# Designing a minibinder against a Pseudomonas DUF3077 protein

This site poses a mixed chemical problem: its helices expose greasy side chains beside acidic and basic ones, so a binder must cover the former while accommodating the latter. The target was a DUF3077 domain-containing protein from Pseudomonas abietaniphila, and the binder was a 73-residue minibinder. All structures and binding effects were computed, not measured.

Target sequence: MVTLNEEPFLPSAALDAAEKALKNLRSCISPTQALHTSIAVEDTVKGLKLSGVITDEQAKRLYLLFETTLEIMLRDLAGKEDGPRQFP

Starting binder: DALRSFRREVREMARIYMRSLAIVIREYAEEAEEHPELEEEIGAELADLIERNIEVFRRMLRRMVARFRRALQ

Predicted structure:
């Protein structure tokens, strides 16, 4: 697992944005919220890369971190959803 | 063995992702039933959400394949 503490050359603005995105992912209480948050996280990394704040390699590492986090979140959140809502 | 581990990883990811999609689709369908006048907008948001998350899923799968290839060596 890659953590933000193992990314020694992130600029502080990029580090702040990445930490906020990670906190938002970890705060999700449903799969729906997690998938919405995943999009916002994707946009954050893309924006940092396009503005030149982070390199392609740094972006790759951030995608890995966020997607690993998302998988863990969905495993927990979707594993607990046994179908509490039913549709006709 | 590498193949058994790969099969288990892919099966688990597929299960989690498909279950997450089913939950999301159910919630959007409920909203559309409550607000029929917004059905087209709600459907467009669902489609966009699914399409935008496809790239995330593709990257996850590519990493699983890469691990499998390394384990074959």
């Amino acid at each position: 697992m890659v953590t933000l503490n193992e990314e020694p050359f992130l600029p502080s603005a990029a580090l702040d944005a990445a930490e906020k995105a990670l906190k938002n992912l970890r705060s999700c209480i449903s799969p729906t919220q997690a998938l919405h948050t995943s999009i916002a996280v994707e946009d954050t990394v893309k924006g940092l890369k396009l503005s030149g704040v982070i390199t392609d390699e740094q972006a790759k590492r951030l995608y890995l971190l966020f997607e690993t986090t998302l998988e863990i979140m969905l495993r927990d959140l979707a594993g607990k959803e046994d179908g509490p809502r039913q549709f006709p | 063995d590498a193949l058994r581990s790969f099969r288990r990883e892919v099966r688990e990811m597929a299960r989690i992702y498909m279950r997450s999609l089913a939950i999301v689709i159910r919630e959007y369908a409920e909203e559309a039933e409550e607000h029929p006048e917004l059905e087209e907008e709600i459907g467009a948001e669902l489609a966009d959400l699914i399409e935008r998350n496809i790239e995330v899923f593709r990257r996850m799968l590519r990493r699983m394949v890469a691990r499998f290839r390394r384990a074959l060596q």

Each round made replacements in the parent sequence, the best design up to that point, and was compared with it.

## Helix 2 and its neighbours

Round 1 combined Y28Q and R59K. Binder Tyr28 had hydrogen-bonded to target His36, while binder Arg59 had paired with target Glu42 and Glu67 and lain against Tyr63. Predicted affinity declined steeply. The variant could not be placed reliably on the target, and neither replacement could be singled out.

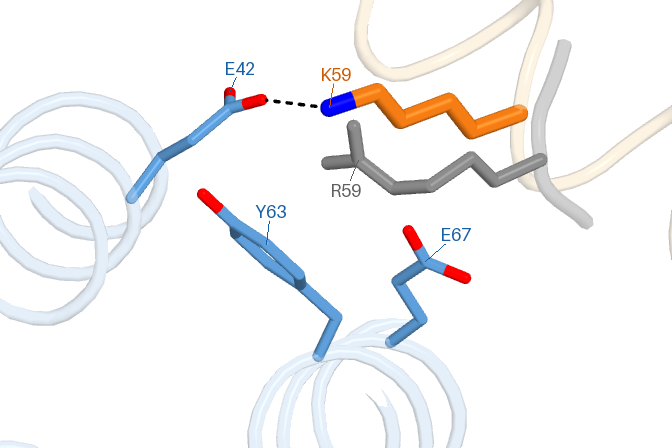
R59K near target Glu42, Tyr63 and Glu67, with the old side chain gray, the new one orange and target residues blue. Here and below, any dashes link polar atoms that lie close in one sampled model; some don't hold up in repeat predictions, and the text doesn't count them.

Round 2 evaluated V56P and R63K. Binder Val56 had touched target Glu42 and Glu67, and binder Arg63 had touched Leu64 and formed a salt bridge with Glu67. The variant was predicted to bind about as tightly as the parent sequence. Both positions lost Glu67 but kept their other partner. Proline usually strains a helix, so this tolerance was unexpected.

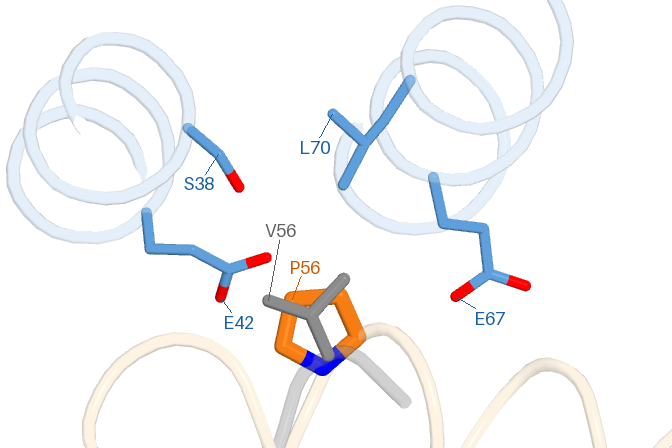
V56P with target Ser38, Glu42, Glu67 and Leu70.

Round 3 introduced N53S and M64R. Binder Asn53 had rested on target Leu35 and hydrogen-bonded to its backbone, whereas binder Met64 had no stable partner. Predicted affinity rose, and this variant became the parent sequence. Ser53 still touched Leu35, without the hydrogen bond, and Arg64 formed a salt bridge with target Glu71. That charge pair may have helped, although neither replacement was tested alone.

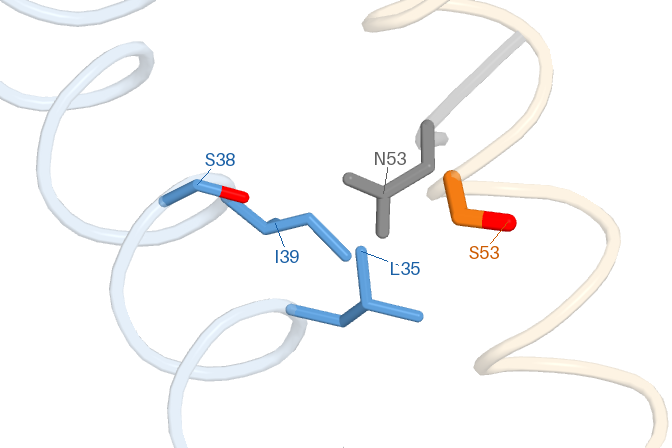
N53S with target Leu35, Ser38 and Ile39.

## The nonpolar surface and Glu71 of the target

Round 4 paired V24L with F57N. Binder Val24 had sat against target Thr32, and binder Phe57 against Leu35 and Leu74. The modelled grip was far looser, with no dependable bound arrangement. A polar amide is a poor substitute for a ring between leucines, but the bulkier Leu24 could also have been responsible.

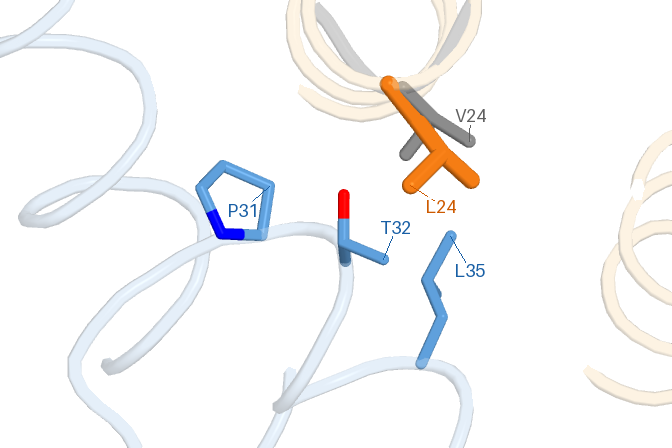
V24L laid onto the earlier design's pose, with target Pro31, Thr32 and Leu35.

Round 5 tested I16T, where the binder's isoleucine had contacted target Leu74 and Arg75. Predicted affinity declined. Thr16 kept both neighbours, while binder Val56 lost target Glu42 and binder Arg59 lost Tyr63. The smaller, more polar threonine may have covered this patch less fully.

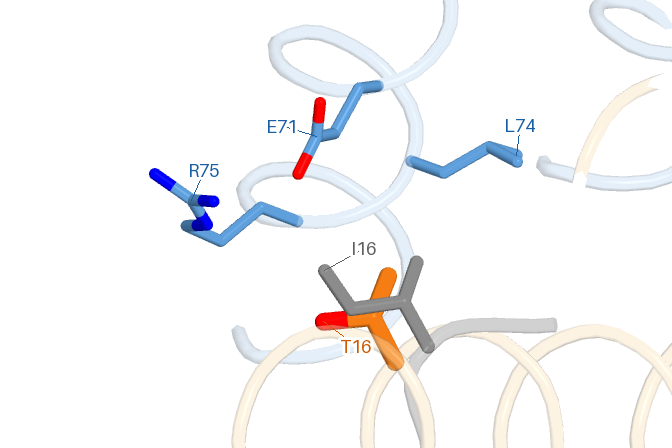
I16T with target Glu71, Leu74 and Arg75.

Round 6 evaluated M13K, at a binder position with no lasting target contact. The result was a tighter predicted binder and the next parent sequence. Lys13 formed a salt bridge with target Glu71, the likely source of the gain. Helix 2 contacts also shifted: binder Arg63 gained target Glu42, while binder Arg59 lost Glu67 and Tyr63 and ended up near the like-charged Lys46.

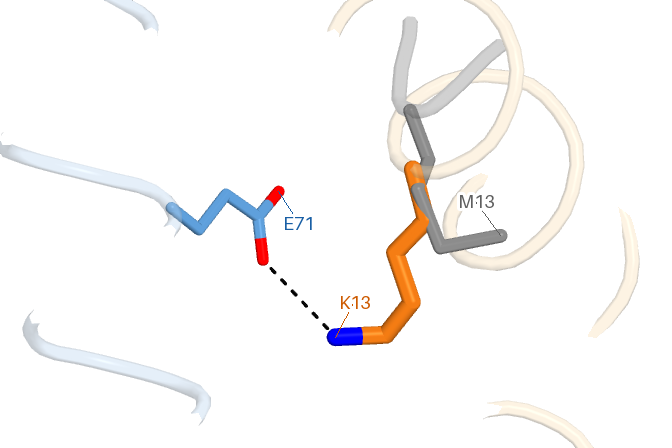
M13K with target Glu71.

Round 7 put in V24L and L49E. Binder Val24 had touched target Pro31 and Thr32, and binder Leu49 had covered Leu35 and His36. Computed affinity fell sharply, and no trustworthy complex emerged. Burying a carboxylate against leucine is costly, but V24L was shared with round 4, so crowding at position 24 was also plausible.

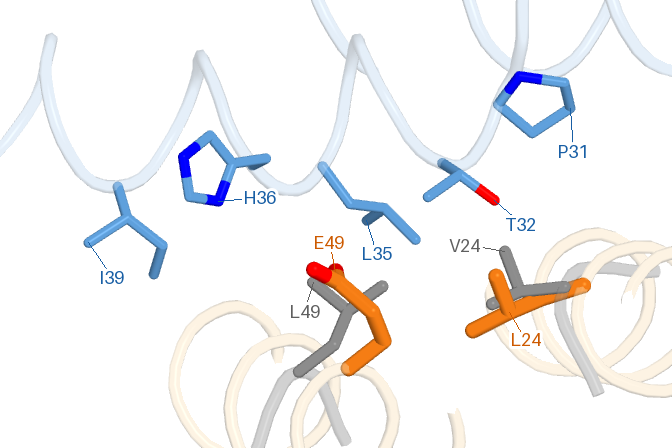
L49E and V24L with target Pro31, Thr32, Leu35, His36 and Ile39.

## Along binder helix 1

Round 8 made E31Y, replacing a binder glutamate that had no regular contact with the target. The predicted grip was looser than before. Tyr31 found no partner either. Elsewhere, salt bridges came and went, with binder Arg19 losing target Asp82 and binder Arg52 gaining Asp43, but the contacts offered no clear explanation.

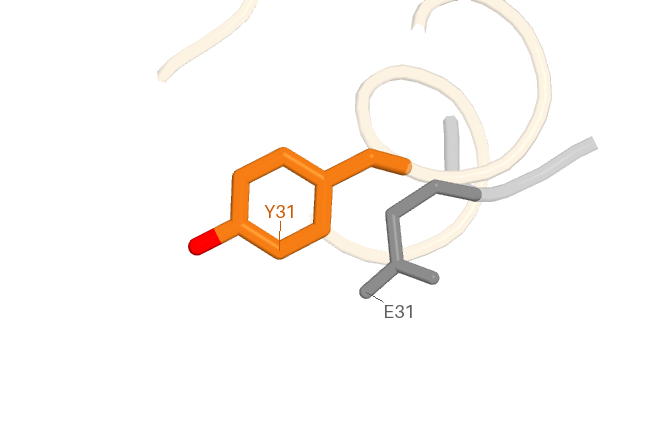
E31Y, with no target residue close enough to be drawn.

Round 9 combined I16T and V24A. Binder Ile16 had contacted target Glu71, Leu74 and Arg75, and binder Val24 had contacted Pro31 and Thr32. Predicted affinity declined from that of the parent sequence. Thr16 lost Glu71, Ala24 lost Pro31, and the salt bridge from binder Glu12 to target Arg75 disappeared. Shrinking both side chains probably thinned the packing.

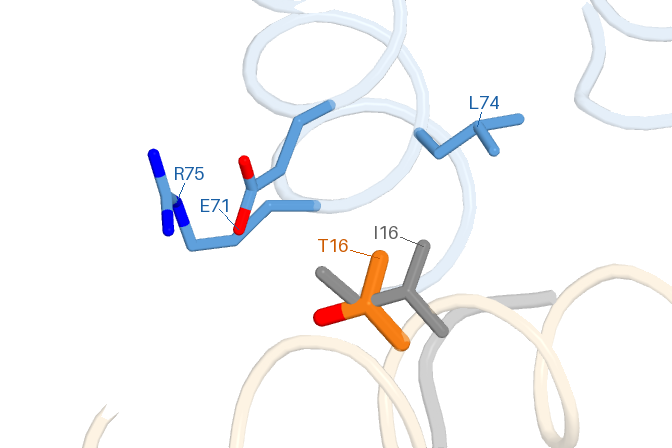
I16T beside target Glu71, Leu74 and Arg75.

Round 10 evaluated R15E with V24A. Binder Arg15 had no steady partner, and Val24 had lain on target Pro31 and Thr32. Predicted binding was about as tight as before. Glu15 stayed unpaired and Ala24 kept only Thr32. Binder Ser20 moved from target Leu74 to Leu35, which binder Leu21 also reached, perhaps compensating for the smaller side chain.

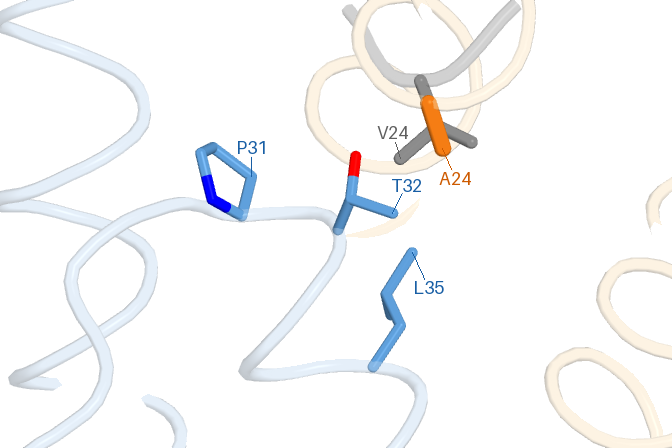
V24A with target Pro31, Thr32 and Leu35.

## Around target Glu67, Glu71 and Arg75

Round 11 introduced R67F. Binder Arg67 had leaned on target Leu64 and formed a salt bridge with target Glu67. Predicted affinity fell a long way. Phe67 held neither contact, suggesting that this position needed arginine's combination of reach and positive charge.

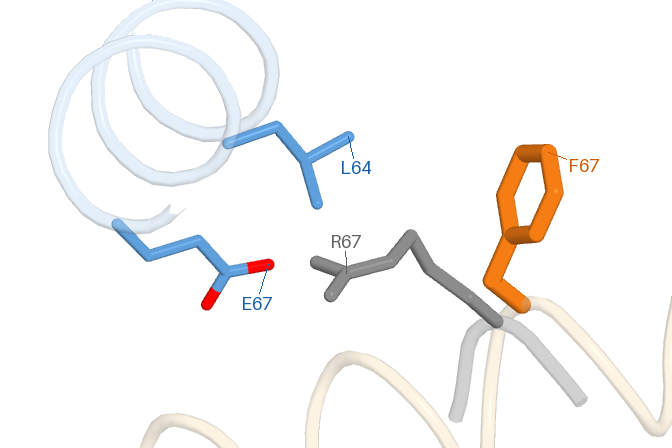
R67F with target Leu64 and Glu67.

Round 12 tried I16T alone on the current parent sequence, whose Ile16 touched target Glu71, Leu74 and Arg75. The modelled grip was essentially unchanged. Thr16 lost Glu71, and binder Glu12 lost its bridge to Arg75. Given round 5, the cost of threonine apparently depended on the surrounding sequence.

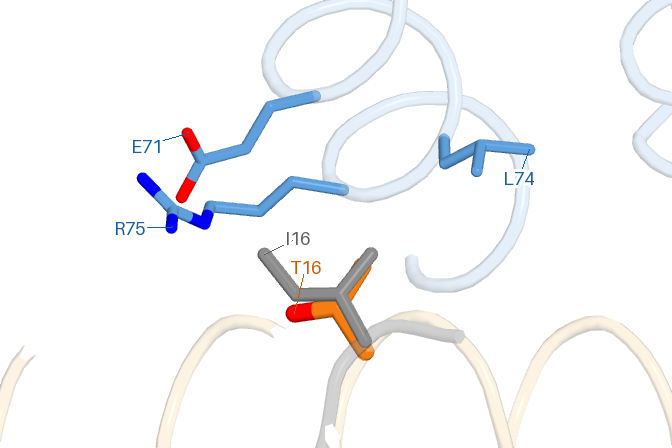
I16T near target Glu71, Leu74 and Arg75.

Round 13 made E12R, reversing the charge of the binder residue that had paired with target Arg75. Predicted affinity showed no real departure from the parent sequence. Arg12 instead lay against target Glu71 and formed a salt bridge with it, so one charge pair seems to have substituted for another.

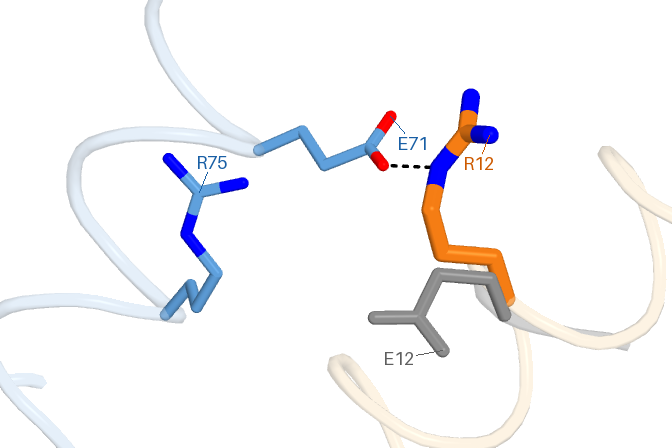
E12R with target Glu71 and Arg75.

Round 14 evaluated R7E and K13L. Binder Arg7 had no stable target contact, while binder Lys13 had paired with target Glu71. The variant was a far looser predicted binder. Neither new residue engaged the target. Losing the lysine's salt bridge was the likely cause, consistent with round 6, though R7E may have contributed.

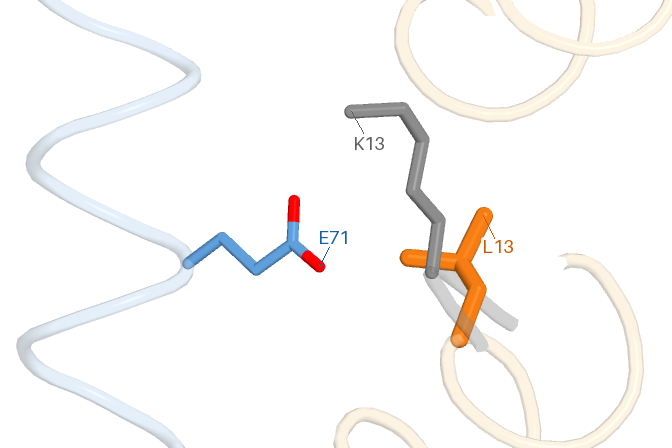
K13L with target Glu71.

## The middle of both binder helices

Round 15 put in I54L and M60Q. Binder Ile54 had no persistent target contact, and binder Met60 had rested against target Glu67. Predicted affinity rose, making this the parent sequence. Leu54 still had no partner, Gln60 stayed on Glu67, binder Ser53 gained target Leu35, and binder Ser20 lost Leu74. An amide may suit an acidic neighbour better than methionine does, but the two replacements were not separated.

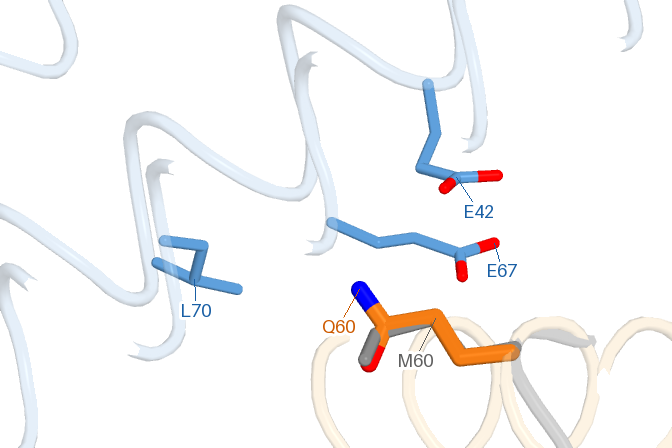
M60Q with target Glu42, Glu67 and Leu70.

Round 16 applied I16T and V24A to this parent sequence. Binder Ile16 had touched target Glu71, Leu74 and Arg75, and binder Val24 had touched Pro31 and Thr32. The predicted grip was much looser, and the binder could not be positioned with confidence. As in round 9, trimming both side chains seemed to remove too much packing.

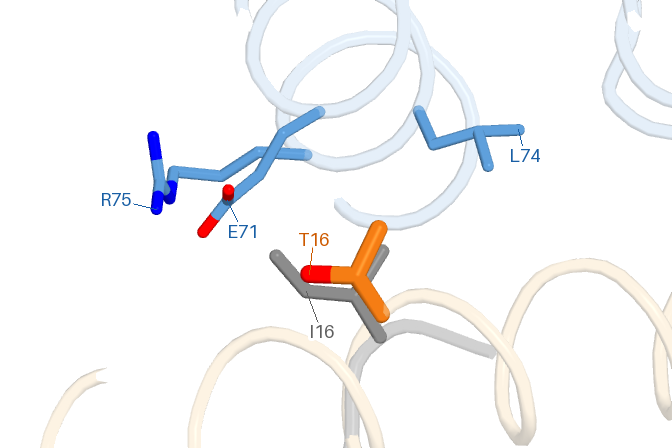
I16T laid onto the earlier design's pose, with target Glu71, Leu74 and Arg75.

## The whole interface

The best design came from round 15 and carried M13K, N53S, I54L, M60Q and M64R. It was predicted to bind far better than the starting design, with a confidently modelled interface.

Final binder: DALRSFRREVREKARIYMRSLAIVIREYAEEAEEHPELEEEIGAELADLIERSLEVFRRQLRRRVARFRRALQ

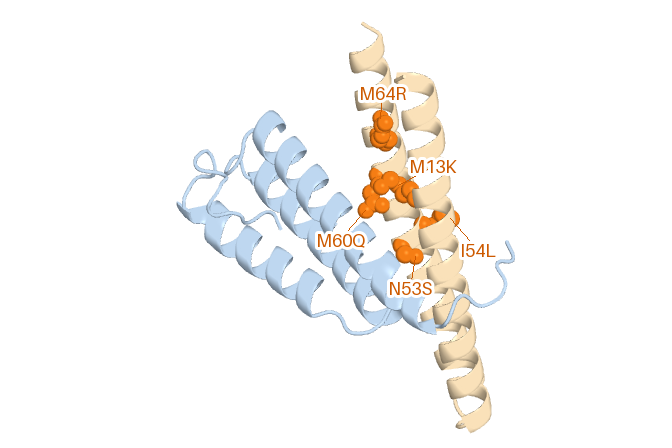
The final complex, with the target pale blue, the binder pale orange and side chains that differ from the start as orange spheres.

The predictions favored positive binder side chains facing the target's glutamates, most clearly Lys13 at Glu71 and Arg67 at Glu67. Binder Arg63 also bridged to target Glu42 and Glu67, and binder Arg26 to Glu81. Position 12 accepted glutamate or arginine. Ser53, Leu54, Gln60 and Arg64 were favored only in the pairs tested, and the Arg64 salt bridge was not seen in the final model.

For packing, the predictions favored keeping binder Ile16 on target Leu74 and Arg75, Val24 on Pro31 and Thr32, and Leu49 on Leu35 and His36. They disfavored nonpolar residues at binder positions 13 and 67, tyrosine at 31, and shrinking 16 and 24 together. Leucine at 24, glutamate at 49, asparagine at 57 and the Y28Q and R59K pair also warranted caution, since they appeared only in double replacements with much weaker predicted binding.